Q: The target is a YciI-like protein from Neobacillus: MEQLYFLETAIPKKENWLQNMTEEEKAVMAQHFAYVNQLFSEGKIFFSGACTDGAMGIIIYQAESYESAFEMFQNDPLVKSGITNTDLHPFKAGHMQ

The starting nanobody is: QVQLVESGGGLVQPGGSLRLSCAASGSIGDITVMGWYRQAPGKQRELVAHIVNSGFTDYADSVKGRFTISRDNAKNTVYLQMNSLKPEDTAVYYCNENDVDYDGDTGYFEVVRVSWGQGTQVTVSS

Here is the predicted structure of the unmutated complex.
Amino acid sequence: MEQLYFLETAIPKKENWLQNMTEEEKAVMAQHFAYVNQLFSEGKIFFSGACTDGAMGIIIYQAESYESAFEMFQNDPLVKSGITNTDLHPFKAGHMQ
Amino acid sequence: QVQLVESGGGLVQPGGSLRLSCAASGSIGDITVMGWYRQAPGKQRELVAHIVNSGFTDYADSVKGRFTISRDNAKNTVYLQMNSLKPEDTAVYYCNENDVDYDGDTGYFEVVRVSWGQGTQVTVSS
């Protein structure tokens, strides 16, 4: 199978951000989760998760090309809002159970 | 999975306008995200717009400035005003609702219910 993987990272701009979100930030996060949930249901996300200490969140996209993954990345409400520092990188899965 | 009630699709000429509406059956989460996705023939479904029950919105770049999403919280209804329609806007438009819980102690979000409409056809053709 010719599936490629791409890592989106989201790193808070503020300390203790998860406990101190504004109403706007909560709204963006809710939109983000709705978007991610939909992409996952369509088979476009390999997995997603977040550090429980708040250090970062991640999404691993499954896509046929960088361009396809970048389109999903740039349409992510979290990315568009700028409330976190986000980046997208090609990713290689090393070990999985 | 609960079905949402959509209306307002149809056939319109390029440059015209349509208004879609979607009535929800009521939320069960702390935060409700409603919106519209669309799917053109042979293409993947794509996000068009989201609105949160607090009023914050998000739009796909392809529709920004032409489409406006709004919400009447008293009626649990969202509207998509589509202006300056183009042939590339032709698609089946699906209303979507995500109920999201937020735990203020941990900062954790969880989608606890997802609902979809049956879809309404929008056709932009001369």

A: All structures here, and all verdicts on whether a mutation strengthens, weakens or maintains binding, come from computation rather than measurement.

Q: Numbering the nanobody sequentially, the first trial mutates D to N at position 58 and V to I at position 111. What do the originals touch?

A: D58, in CDR2, rests against target P77 and forms a salt bridge with target K80, while V111, in CDR3, meets target F33 and N37. The pair is predicted to be harmless, and the start remains the running best. I111 keeps the same partners. N58 loses the salt bridge, but binder D61 takes it over, perhaps compensating.

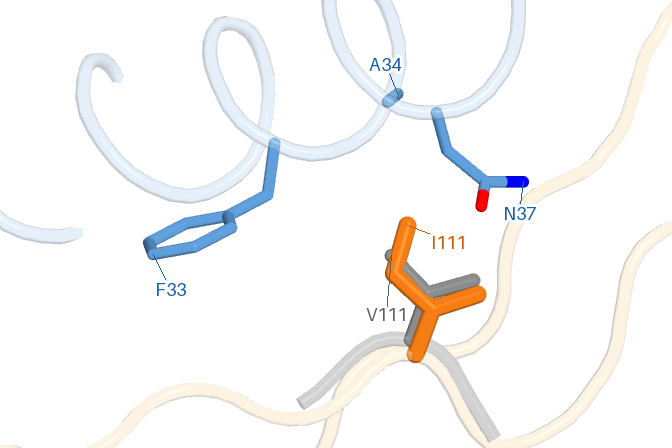
V to I at position 111 near target F33, A34 and N37, with the old side chain gray, the new one orange and target residues blue. Each close-up shows one of several predicted models, with close polar atoms joined by dashes; the text goes by what most predictions agree on, which may be fewer bonds.

Q: What about I to F at position 31 with D to H at position 105?

A: I31, in CDR1, contacts target A30, and D105, in CDR3, grazes target Q19. The ranking hardly moves, so neither mutation is kept. F31 also reaches target K26 and H105 hydrogen-bonds to the target's Q19 backbone, without evident benefit.

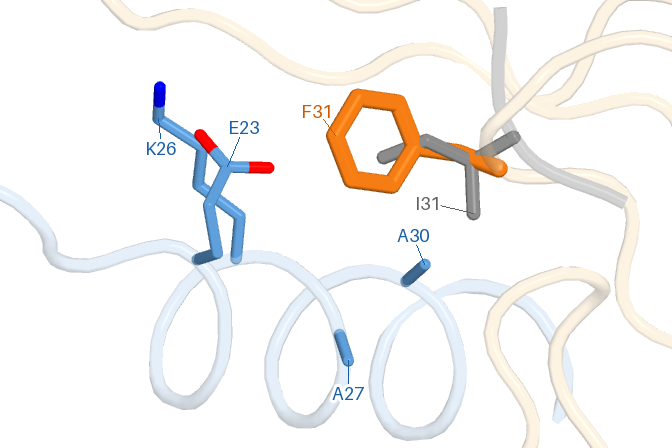
I to F at position 31 near target K26, A27 and A30.

Q: And I to M at position 31 with V to S at position 100?

A: Both originals lie against target A30. This variant is predicted to bind far worse. M31 shifts to target K26 and S100 has no stable partner. Although binder F109 now reaches A30, losing the branched hydrophobic cover on that alanine probably hurts.

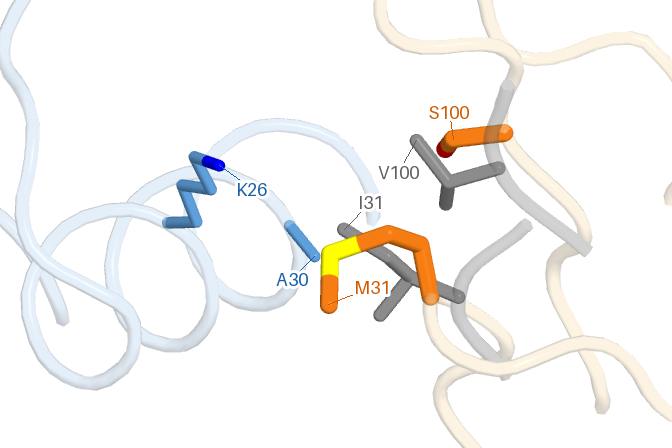
I to M at position 31 and V to S at position 100 near target K26 and A30.

Q: Next come V to Y at position 33 and G to R at position 107.

A: V33 sits against target A30, Q31 and A34, and G107 skims target L18. The calculation strongly disfavors the pair and finds no reliable binding arrangement. Tyrosine may be too large for a spot so near the helix, though arginine could also be responsible.

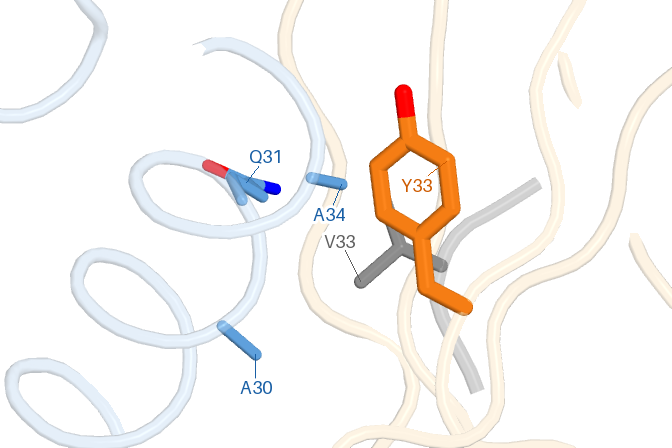
V to Y at position 33 near target A30, Q31 and A34.

Q: How does D to N at position 58 fare with F to D at position 109?

A: D58 pairs with target K80, and F109, in CDR3, spans target M21, K26, M29 and F33. The variant comes out far behind in the prediction. N58 hydrogen-bonds to K80, but D109 makes no lasting contact. Since N58 is tolerated earlier, the likely culprit is a short, charged side chain facing a largely hydrophobic patch.

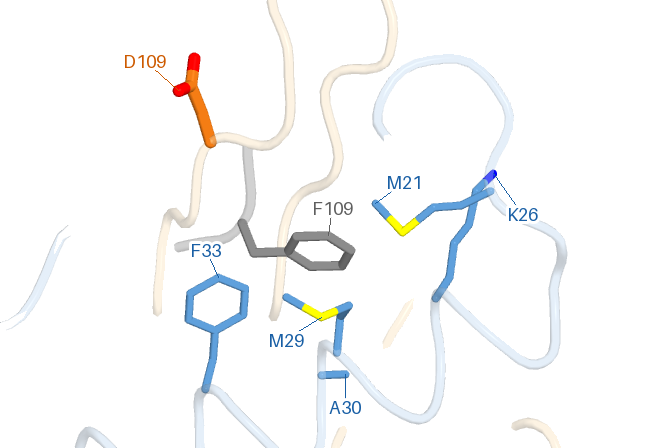
F to D at position 109 near target M21, K26, M29 and F33.

Q: What happens with V to T at position 52 and F to I at position 56?

A: In CDR2, V52 touches target A27 and Q31, and F56 touches target E24 and A27. The pair ranks better and becomes the running best. Those contacts persist, and I56 adds a backbone hydrogen bond to Q31. Compact side chains may let the loop settle closer, though neither mutation can be credited alone.

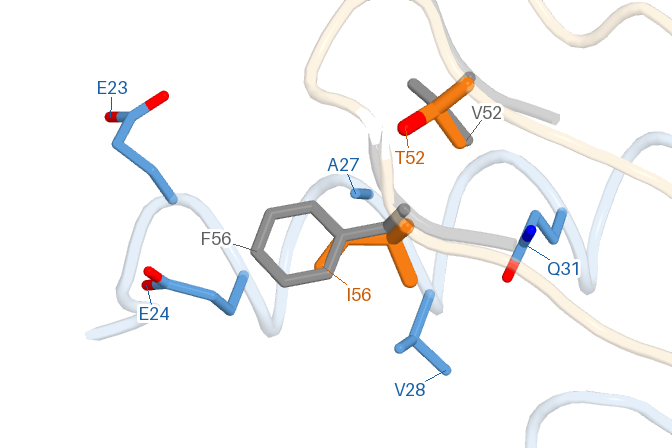
F to I at position 56 and V to T at position 52 near target E24, A27 and Q31.

Q: Then I to E at position 56, Y to F at position 108 and F to A at position 109?

A: I56 lies along target E24 and A27, Y108 touches target T52, and F109 covers the patch around target M29. The prediction puts this far behind. E56 trades E24 for target V28, possibly through charge repulsion. F108 gains target L18 and A50, but A109 retains only target F33, probably leaving the patch underfilled.

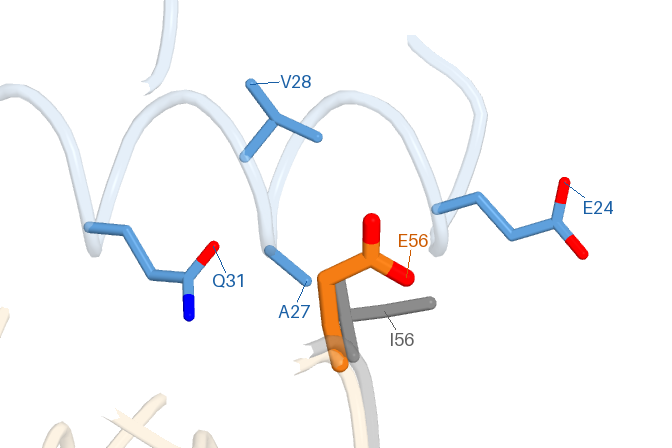
I to E at position 56 near target E24, A27, V28 and Q31.

Q: Consider F to Q at position 109 with V to I at position 111.

A: The originals both touch target F33, and F109 extends to target M21. The variant ranks far worse. Q109 hydrogen-bonds to the backbone of target K26 and A30 and keeps M29 and F33, while I111 holds its contacts. However, binder I31 loses target A30 and binder V33 loses target A34, suggesting a disturbed CDR1 fit.

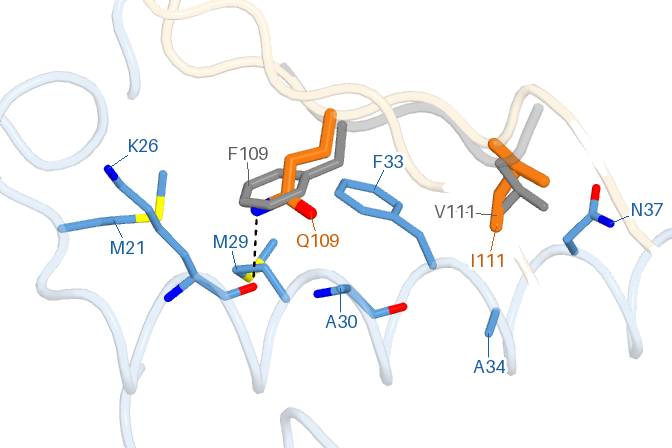
F to Q at position 109 and V to I at position 111 near target K26, M29, A30 and F33.

Q: What of I to K at position 56, D to T at position 58 and V to I at position 100?

A: These originals touch target E24 and A27, P77 and K80, and A30, respectively. Together the mutations are predicted to be very harmful, leaving no trustworthy model of the complex. With several anchors altered at once, the cause is unclear.

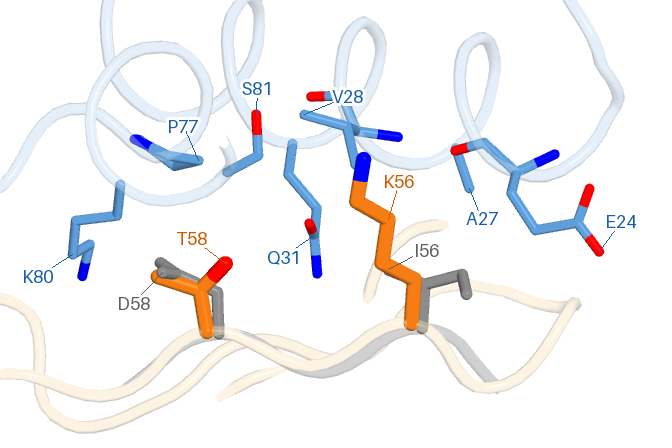
D to T at position 58 and I to K at position 56, overlaid on the earlier design's pose near target E24, A27, P77 and K80.

Q: And T to S at position 57 with N to W at position 98?

A: T57 brushes target Q31, and N98, in CDR3, contacts target A34. This ranks worse. S57 stays marginal, while W98 spreads over target A34, N37 and Q38. Binder L47 loses target Y35 and binder D58 loses target P77, so the bulky ring may tilt the nanobody.

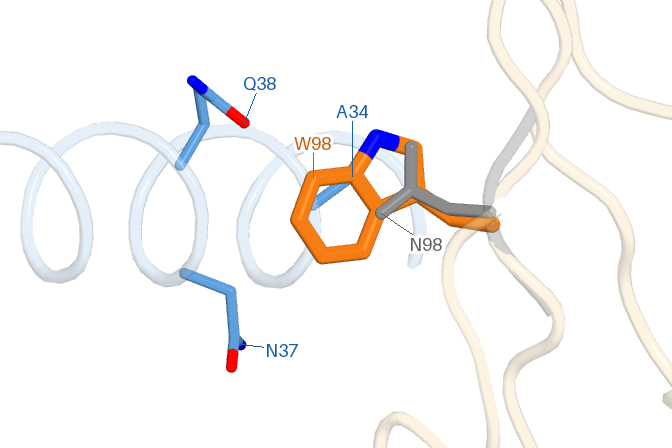
N to W at position 98 near target A34, N37 and Q38.

Q: Now T to K at position 52, D to Q at position 58 and N to V at position 98?

A: Binder T52 fits against target A27 and Q31, D58 pairs with target K80, and N98 meets target A34. The set is heavily disfavored by the calculation, and its placement is uncertain. Lysine may not fit where threonine does, but the mutations cannot be separated.

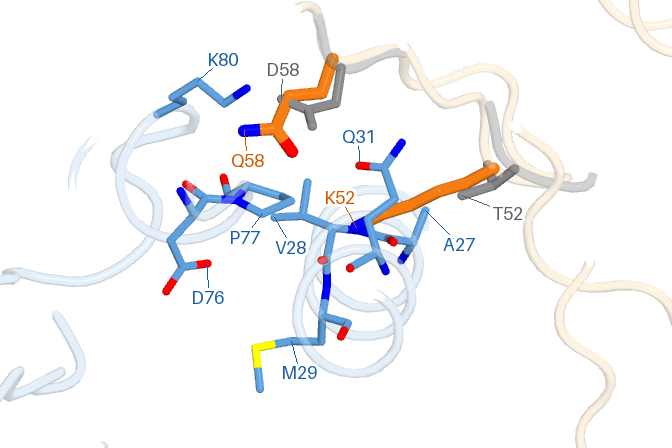
T to K at position 52 and D to Q at position 58, overlaid on the earlier design's pose near target A27, Q31 and K80.

Q: How about I to E at position 51, T to P at position 52 and V to K at position 100?

A: Binder I51 only grazes target Q31, binder T52 contacts it, and V100 covers target A30. Predicted binding is far worse, with no dependable docking. Proline could distort CDR2, and either new charge could be costly to bury.

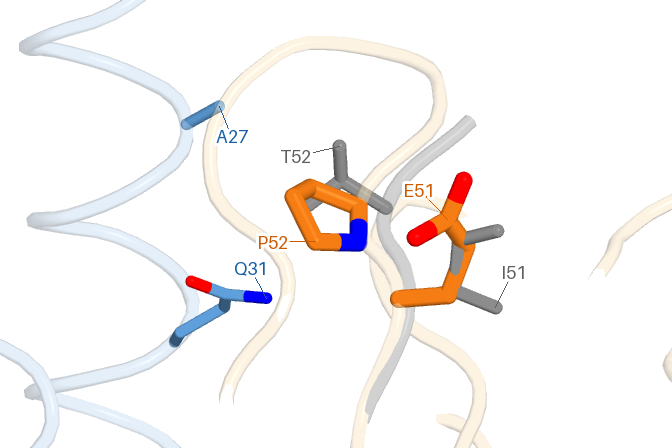
T to P at position 52 and I to E at position 51, overlaid on the earlier design's pose near target A27 and Q31.

Q: What about V to N at position 33, T to Y at position 52 and D to V at position 58?

A: Binder V33 and T52 share target Q31, and D58 engages target K80. The variant falls far behind in the prediction, without a credible bound structure. Crowding at 52, added polarity at 33 and a missing polar partner for K80 are all plausible causes.

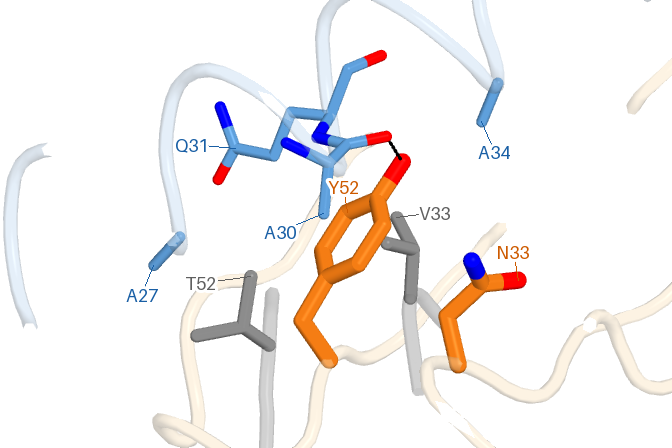
T to Y at position 52 and V to N at position 33 near target A27, A30, Q31 and A34.

Q: Next, M to R at position 34 with F to Q at position 109?

A: M34, in CDR1, has no regular target contact, and F109 covers the patch around target M29. The pair is favored by the calculation and becomes the running best. Q109 hydrogen-bonds to the backbone of target K26 and A30 while touching M29, A30 and F33. Binder Y108 gains target L18 and a hydrogen bond to the target's T52 backbone, though binder L47 loses target Y35. Q109 fares badly alongside I111, so context seems to matter. R34 stays off the target, and the contacts do not explain its role.

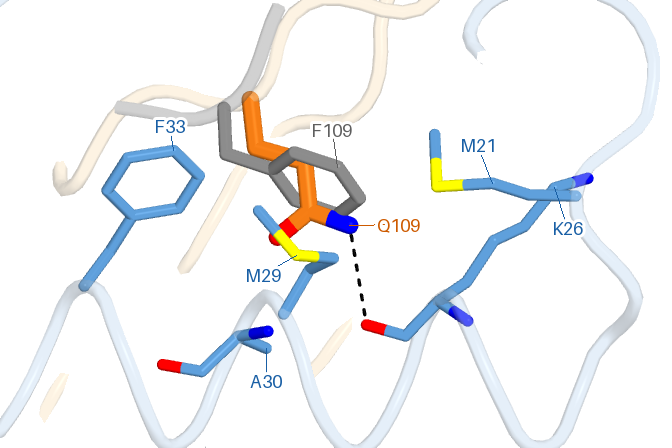
F to Q at position 109 near target K26, M29, A30 and F33.

Q: On this background, what do D to N at position 58 and V to I at position 111 do?

A: D58 still meets target P77 and K80, and V111 touches target F33. Predicted binding is about the same, so neither is kept. I111 adds target N37, and binder D61 again supplies the salt bridge to K80. Isoleucine at 111 is thus not always at odds with Q109.

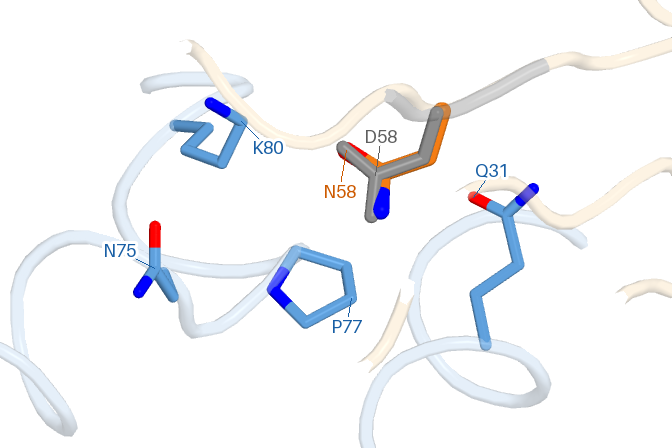
D to N at position 58 near target P77 and K80.

Q: And D to E at position 58, Y to S at position 59 and T to V at position 106?

A: D58 and the backbone of Y59 hold target K80, while T106 skims target L18 and Q19. The variant ranks far worse. The bonds to K80 survive and V106 stays peripheral, but E58 leaves target P77, binder K64 approaches K80, and binder Y108 loses target L18 and its backbone hydrogen bond. Repulsion between the lysines and a looser CDR3 may both contribute.

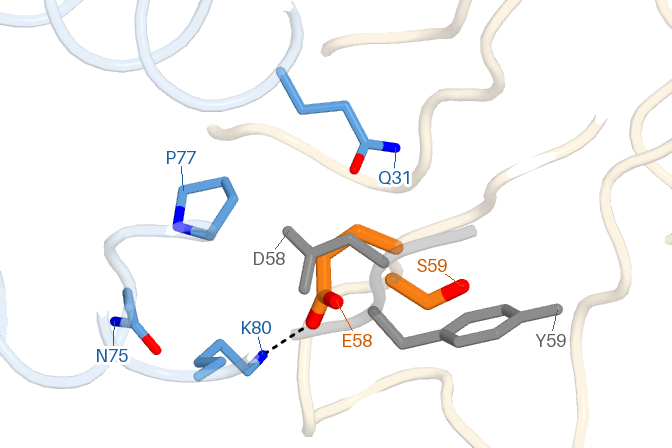
D to E at position 58 and Y to S at position 59 near target P77 and K80.

Q: What about D to N at position 58, R to Y at position 113 and V to T at position 114?

A: D58 contacts target P77 and K80. In CDR3, R113 has no consistent partner and V114 just reaches target N37. The trio comes out ahead in the prediction and becomes the running best. N58 keeps P77 and hydrogen-bonds to K80, Y113 stays clear of the target, and binder T114 and N98 now hydrogen-bond to N37. Those bonds to N37 plausibly explain the gain, though no mutation is isolated.

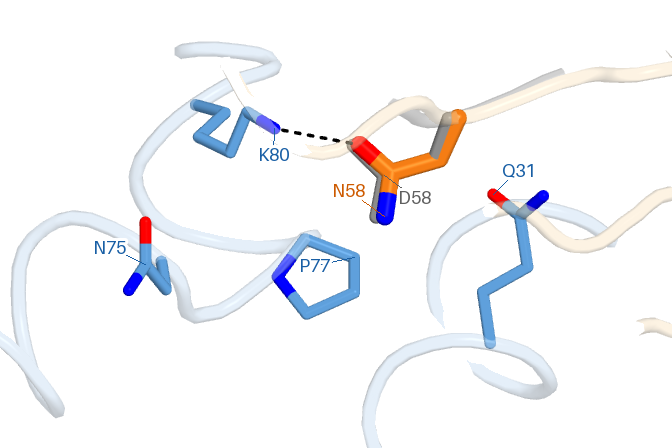
D to N at position 58 near target P77 and K80.

Q: Which design is best overall?

A: That latest one, which carries R34, T52, I56, N58, Q109, Y113 and T114. It ranks far better than the start, with a confidently predicted interface: QVQLVESGGGLVQPGGSLRLSCAASGSIGDITVRGWYRQAPGKQRELVAHITNSGITNYADSVKGRFTISRDNAKNTVYLQMNSLKPEDTAVYYCNENDVDYDGDTGYQEVVYTSWGQGTQVTVSS

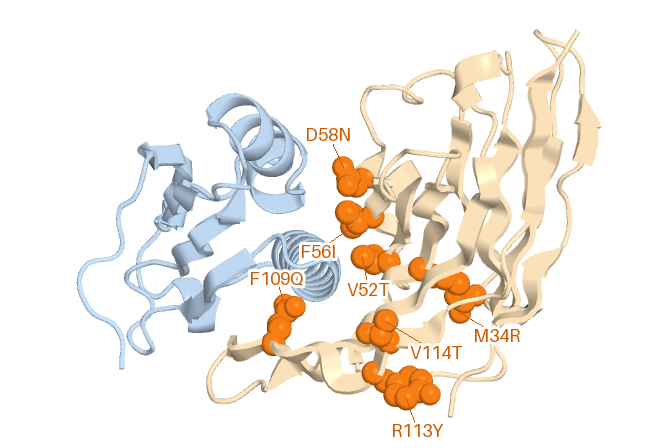
The final complex, with the target pale blue, the binder pale orange and side chains that differ from the start as orange spheres.

Q: What does this target want from a binder?

A: The predictions favor a close fit along the target helix bearing A27, A30, Q31 and A34, using hydrophobic side chains at binder positions 31, 33 and 100 and compact threonine and isoleucine at 52 and 56. Binder 109 should be long enough to cover target M29 and F33, as phenylalanine does, or glutamine with its hydrogen bonds in the right context. Valine or isoleucine at 111 and tyrosine at 108 flank it.

Polar partners suit the edges: binder N98 and T114 for target N37, and aspartate or asparagine at binder 58 for target K80. The predictions argue against bulk at binder 33, 52 and 98, charge at 52, 56 and 100, and short side chains at 109, though each warning comes from mutations made in combination.